Engineer: The target is endonuclease NucS: MIKKNEVAHYEEITAFIEAQLKSNFLIKKKSDISLYWKSGELTSKIKELISEHPQKCACLQAFSRNTPPLNLDIFGVVTDGKKFEIVIIEVKLRENVGLAEWSQLLGYCVVSDAKFGLLVNIDAGASSRLSNILVSEIDASKVIRIKANGKEAVHFLGLMQWNTVTKNFEYSNLGQVWSISALSEMLIGQFP

The starting minibinder is: MKRRLYRPTITESPDGKKFRLELEVIITDLDTGSETTEPFDVEFSASGNLSELAEKFKKFFLR

Analyst: Every structure and outcome here is computed, and none is measured.

Engineer: What does the first trial, P8Y in a binder loop, do?

Analyst: The calculation disfavors it. P8 rests against target A140 and V143 and forms a backbone hydrogen bond with I144, whereas the tyrosine variant cannot be placed reliably. Proline's compact, rigid ring probably suits a spot where the two backbones meet.

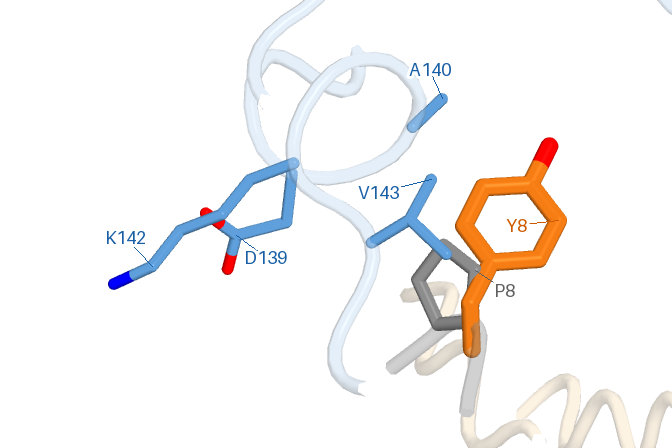
P8Y beside target A140 and V143, with the old side chain gray, the new one orange and target residues blue. Here and below, any dashes link polar atoms that lie close in one sampled model; the text goes by what most predictions agree on, which may be fewer bonds.

Engineer: What about L53D, in the binder's helix?

Analyst: It is strongly disfavored. Leucine lies against target S103, and with aspartate no dependable binding arrangement emerges. The likely cost is burying a charge where a hydrophobic side chain fits.

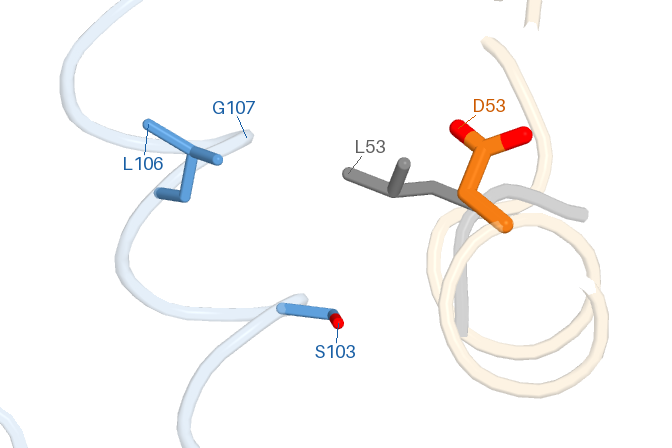
L53D with target S103, L106 and G107.

Engineer: And L62F, near the end of that helix?

Analyst: The calculation has no real preference, so the starting design remains the incumbent. Phenylalanine leans on target R129, which leucine only grazes, but binder F57 loses contact with target L99. The gain and loss may cancel.

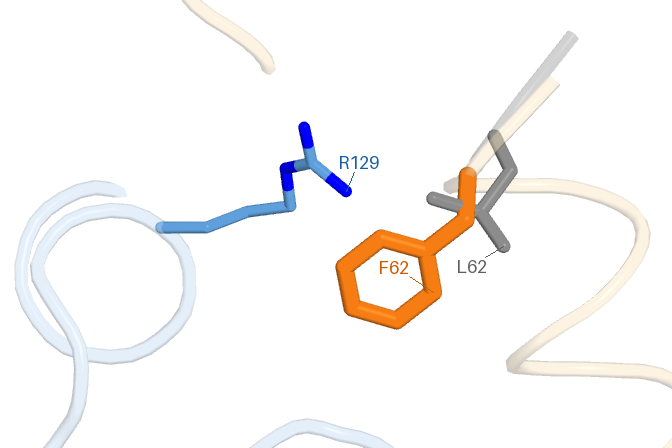
L62F next to target R129.

Engineer: How does F44I, in the fourth strand, fare?

Analyst: The calculation strongly disfavors it. F44 covers G107, V110 and V111 on a target helix, and the isoleucine variant has no trustworthy placement. Glycine leaves a hollow in a helix surface, which an aromatic ring may fill better than a shorter, branched side chain.

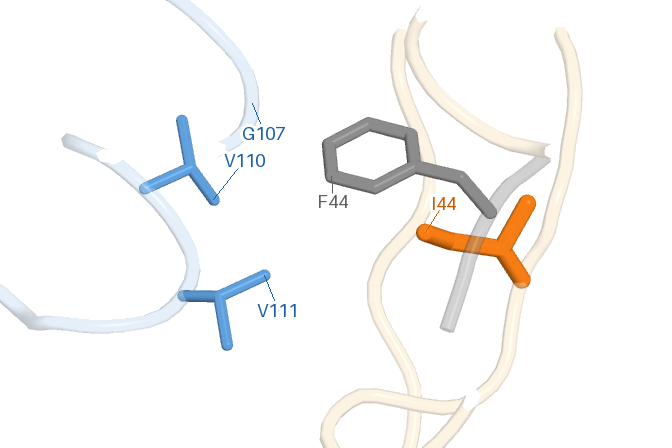
F44I with target G107, V110 and V111.

Engineer: What happens with two helix mutations together, A54S and L62S?

Analyst: The pair is favored, and both enter the incumbent. Position 54 still meets target A100, and position 62 still only brushes target R129, so the contacts don't explain the gain. Neither serine can be credited separately.

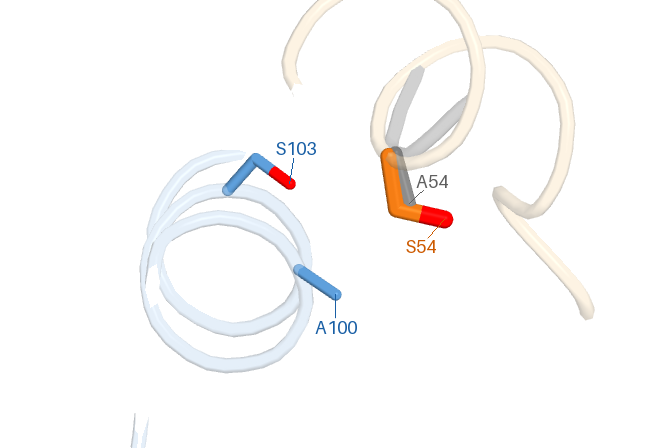
A54S near target A100 and S103.

Engineer: On that background, what does I10V do in the second strand?

Analyst: It is favored and carried forward. Like isoleucine, valine touches target V110 and R145 while its backbone hydrogen-bonds to I144 and I146, pairing a binder strand with a target strand. The contacts are unchanged, so an easier fit for the smaller side chain is only a guess.

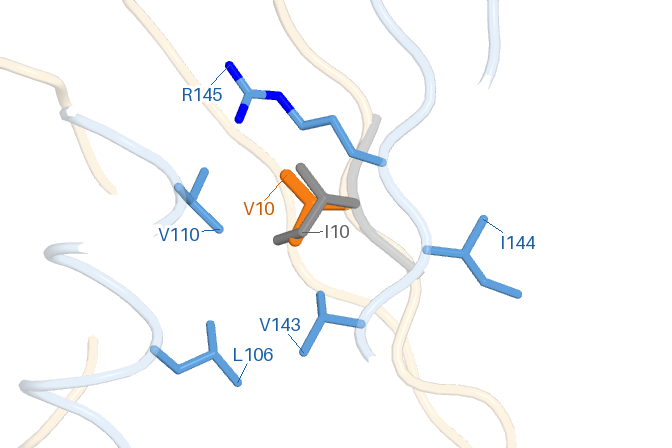
I10V among target V110, V143, I144 and R145.

Engineer: How about L5K in the first strand with F19Y in the third?

Analyst: Together they are disfavored. Position 19 keeps target V110 and V111, but position 5 leaves the hydrophobic I133 and A140 for E137. Nearby contacts shift too: binder Y6 reaches target I133, binder R7 forms a salt bridge with target E137, and binder T11 loses target I146. Losing the leucine's fit is a plausible cause, though this trial cannot separate the mutations.

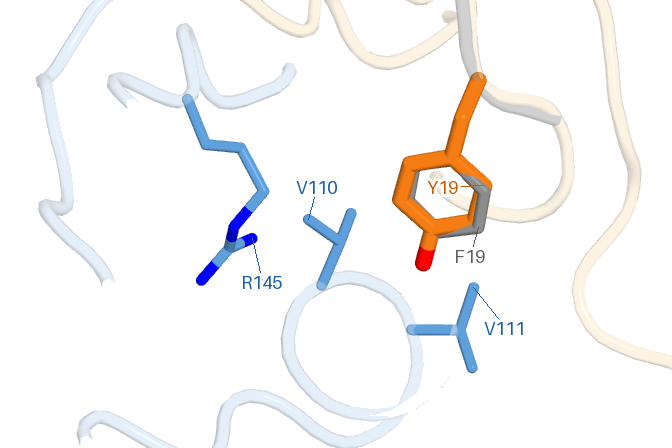
F19Y with target V110, V111 and R145.

Engineer: What of V42L, in the fourth strand?

Analyst: That mutation is strongly disfavored. Neither residue makes lasting contact with the target. Elsewhere, binder S54 gains a hydrogen bond to the backbone of target A100, and binder T11 loses target I146. These shifts hardly explain so large an effect; leucine may disturb the binder's own packing.

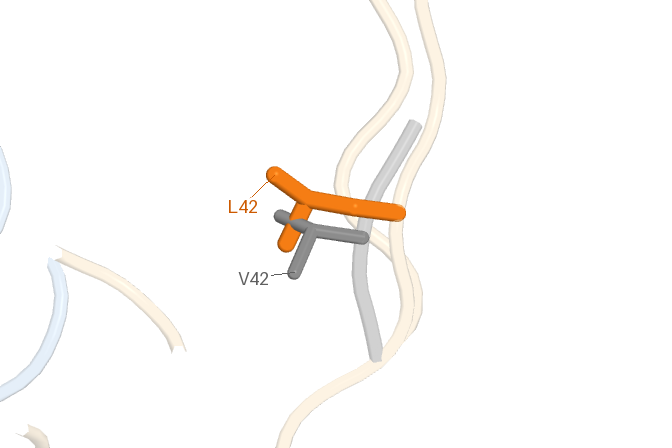
V42L, with no target residue close enough to be drawn.

Engineer: And the loop mutations G48I and L50V together?

Analyst: The calculation disfavors them by a wide margin. G48 has no steady partner, while isoleucine skims target P69, L70 and N71. V50 keeps leucine's contacts with target G107 and Y108 and adds Q104. Farther off, binder V10 loses target R145, and binder E12 loses its hydrogen bond to target A148. Branched side chains may strain this loop, especially in place of flexible glycine, but either mutation could be responsible.

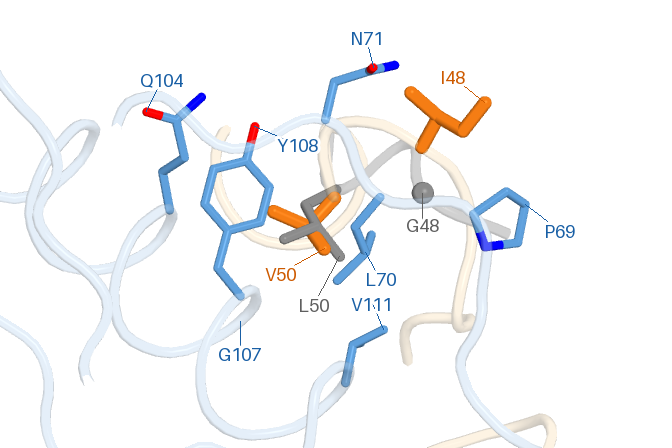
G48I and L50V with target P69, L70, N71, Q104, G107 and Y108.

Engineer: What does L5K do alone?

Analyst: It is strongly disfavored. Position 5 again trades target I133 and A140 for E137. Binder Y6 picks up those two target residues, but binder R4 and T11 lose target S136 and I146. A lysine near a glutamate apparently cannot replace leucine's hydrophobic fit. Since the earlier pair suffers less, F19Y may soften the damage there.

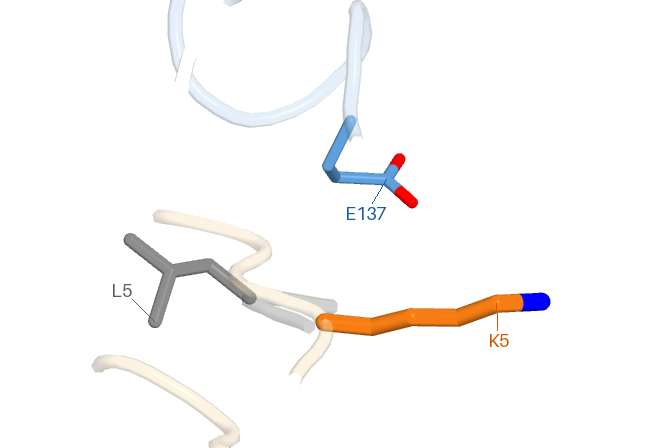
L5K near target E137, with the old binder laid onto the new pose.

Engineer: How does A46I, in the loop after the fourth strand, come out?

Analyst: It comes out disfavored. Alanine sits against target V111, whereas isoleucine meets target P68 instead, and binder T11 loses target I146. The space beside V111 may take only a small side chain.

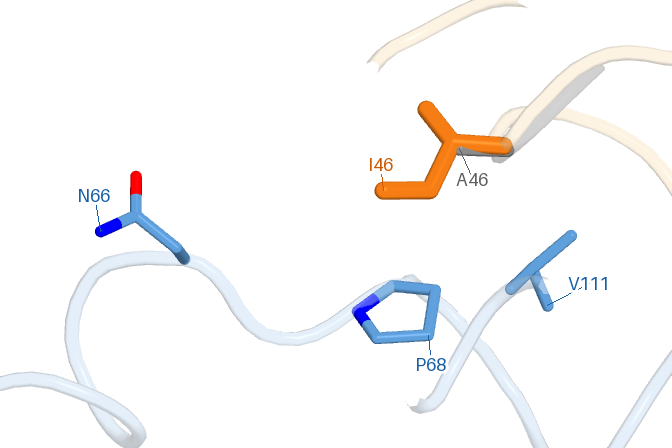
A46I with target N66, P68 and V111.

Engineer: What about K58Y, in the helix?

Analyst: The calculation disfavors this mutation. Lysine lies against target A100, and tyrosine finds no lasting partner. Lysine's flexible hydrocarbon stem can probably settle where a rigid ring cannot.

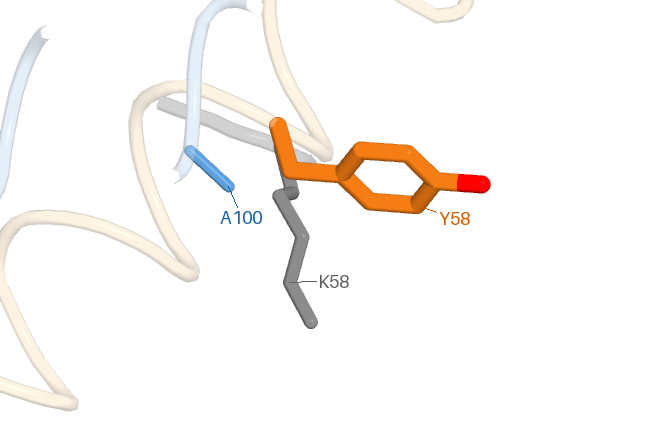
K58Y near target A100.

Engineer: And T9I, in the second strand?

Analyst: It is disfavored. Threonine rests on target I144, while isoleucine only grazes I144 and I146, and the neighbouring binder V10 loses target R145. Even beside hydrophobic partners, the extra bulk may unsettle the paired strands.

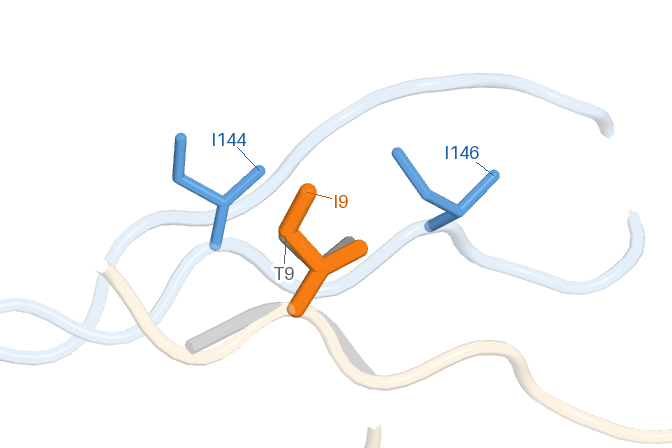
T9I beside target I144 and I146.

Engineer: What does S54L do in the helix?

Analyst: It is neither favored nor disfavored, so serine stays. In the incumbent, S54 lightly touches target A100 and S103, while leucine makes fuller contact with S103 and Q104. Binder K2 gains a hydrogen bond to target S136, and target R145 exchanges binder V10 for F19. There seems to be room at position 54, but little reward for filling it.

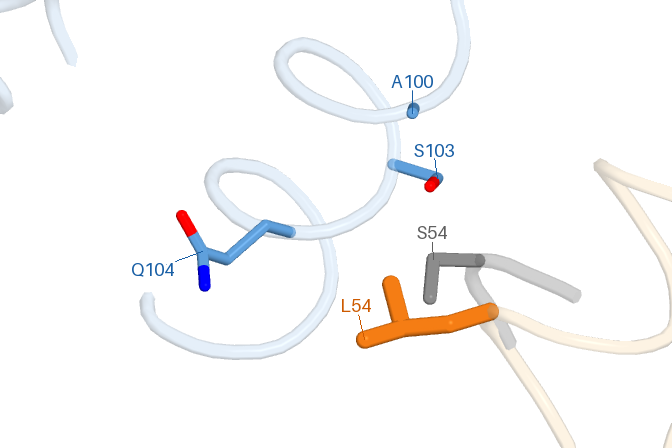
S54L with target A100, S103 and Q104.

Engineer: How does V10F, in the second strand, compare?

Analyst: The calculation strongly disfavors it. Phenylalanine keeps the backbone hydrogen bonds and target V110, and exchanges R145 for L106, G107 and V143. Despite some gains elsewhere, binder P8 loses target A140 and V143, and binder R4 loses target S136. The ring probably acts as a wedge, lifting the preceding stretch of binder.

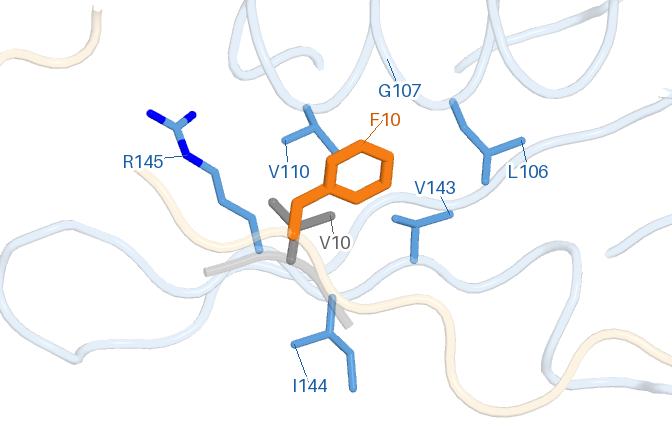
V10F among target L106, G107, V110 and V143.

Engineer: And L5I, in the first strand?

Analyst: It is strongly disfavored. Like lysine, isoleucine ends up against target E137 instead of I133 and A140. Hydrophobicity alone therefore seems insufficient, and the site probably needs leucine's shape, which branches farther from the backbone.

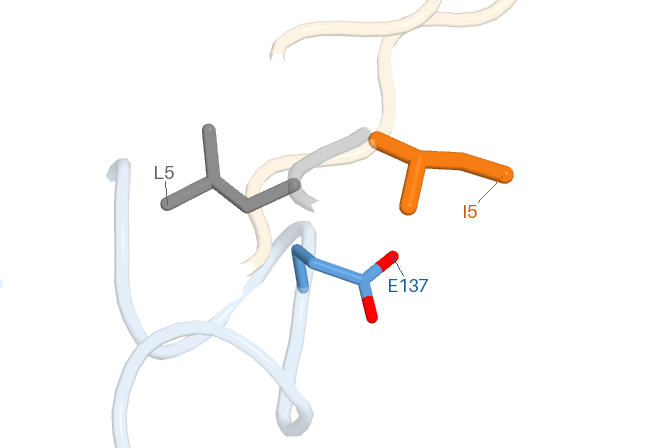
L5I near target E137, with the old binder laid onto the new pose.

Engineer: What about E12R, a charge reversal in the second strand?

Analyst: The calculation favors it, and it joins the incumbent. Glutamate forms a salt bridge with target R145, hydrogen-bonds to the backbones of I146 and A148, and touches K147. Arginine gives these up and puts its positive charge near R145, so the local contacts don't explain the result. New contacts elsewhere may outweigh the cost: binder T9, F19 and L50 reach target I146, R145 and Q104, respectively.

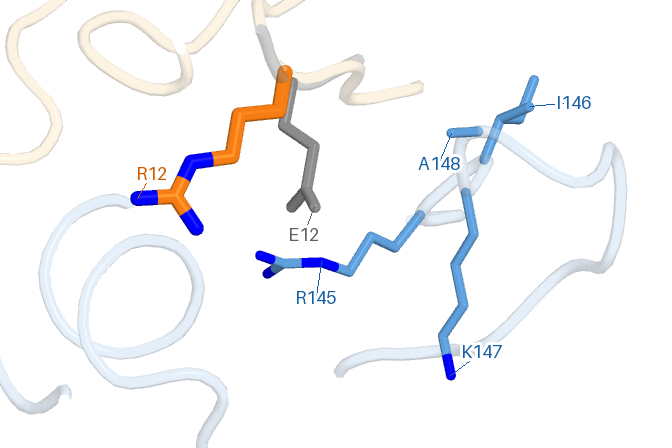
E12R with target R145, I146, K147 and A148.

Engineer: What happens with L53I and S54D together in the helix?

Analyst: They are strongly disfavored. L53 lies against target S103 and S54 brushes it, but the double variant cannot be positioned with confidence. Isoleucine may fit poorly, or aspartate may bring an unpaired charge to the interface; the trial cannot tell which.

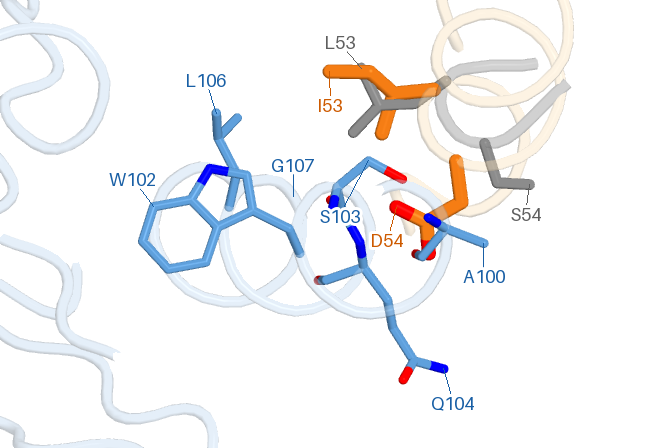
L53I and S54D near target A100, S103 and Q104, with the variant laid onto the earlier design's pose.

Engineer: Which design is best overall?

Analyst: The one carrying I10V, E12R, A54S and L62S. The calculation strongly favors it over the start, and its interface is predicted with confidence.

Its sequence is: MKRRLYRPTVTRSPDGKKFRLELEVIITDLDTGSETTEPFDVEFSASGNLSELSEKFKKFFSR

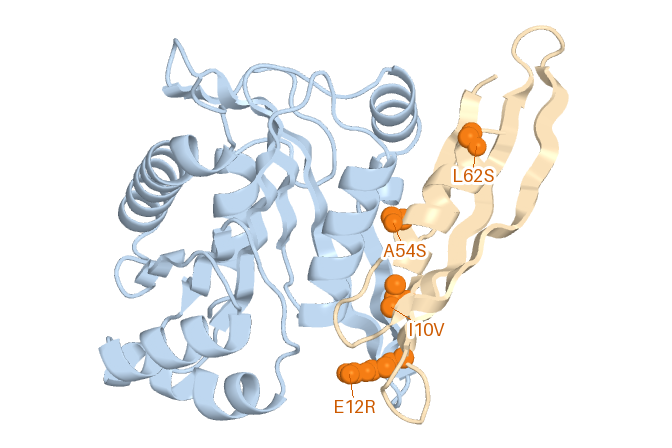
The whole final complex, with the target pale blue, the binder pale orange and side chains that differ from the start as orange spheres.

Engineer: So what does this target want from a binder?

Analyst: The predictions favor a strand paired with the backbone of target I144 and I146, carrying compact side chains: proline at 8, threonine at 9 and valine at 10. Around it they favor hydrophobic residues of particular shapes: binder L5 against target I133 and A140, aromatic F44 over target V110 and V111, and L53 against target S103. Binder F19, L21, L50, F57 and F61 extend this surface, though none is changed on its own. Arginine is favored over glutamate at 12, for unclear reasons, and serines at 54 and 62 are favored as a pair.

The predictions argue against extra bulk at binder positions 8, 9, 10, 42 and 46, tyrosine at 58, and lysine at 5 or aspartate at 53. They also disfavor isoleucine in place of L5 or F44, where one hydrophobic side chain does not appear to stand in for another.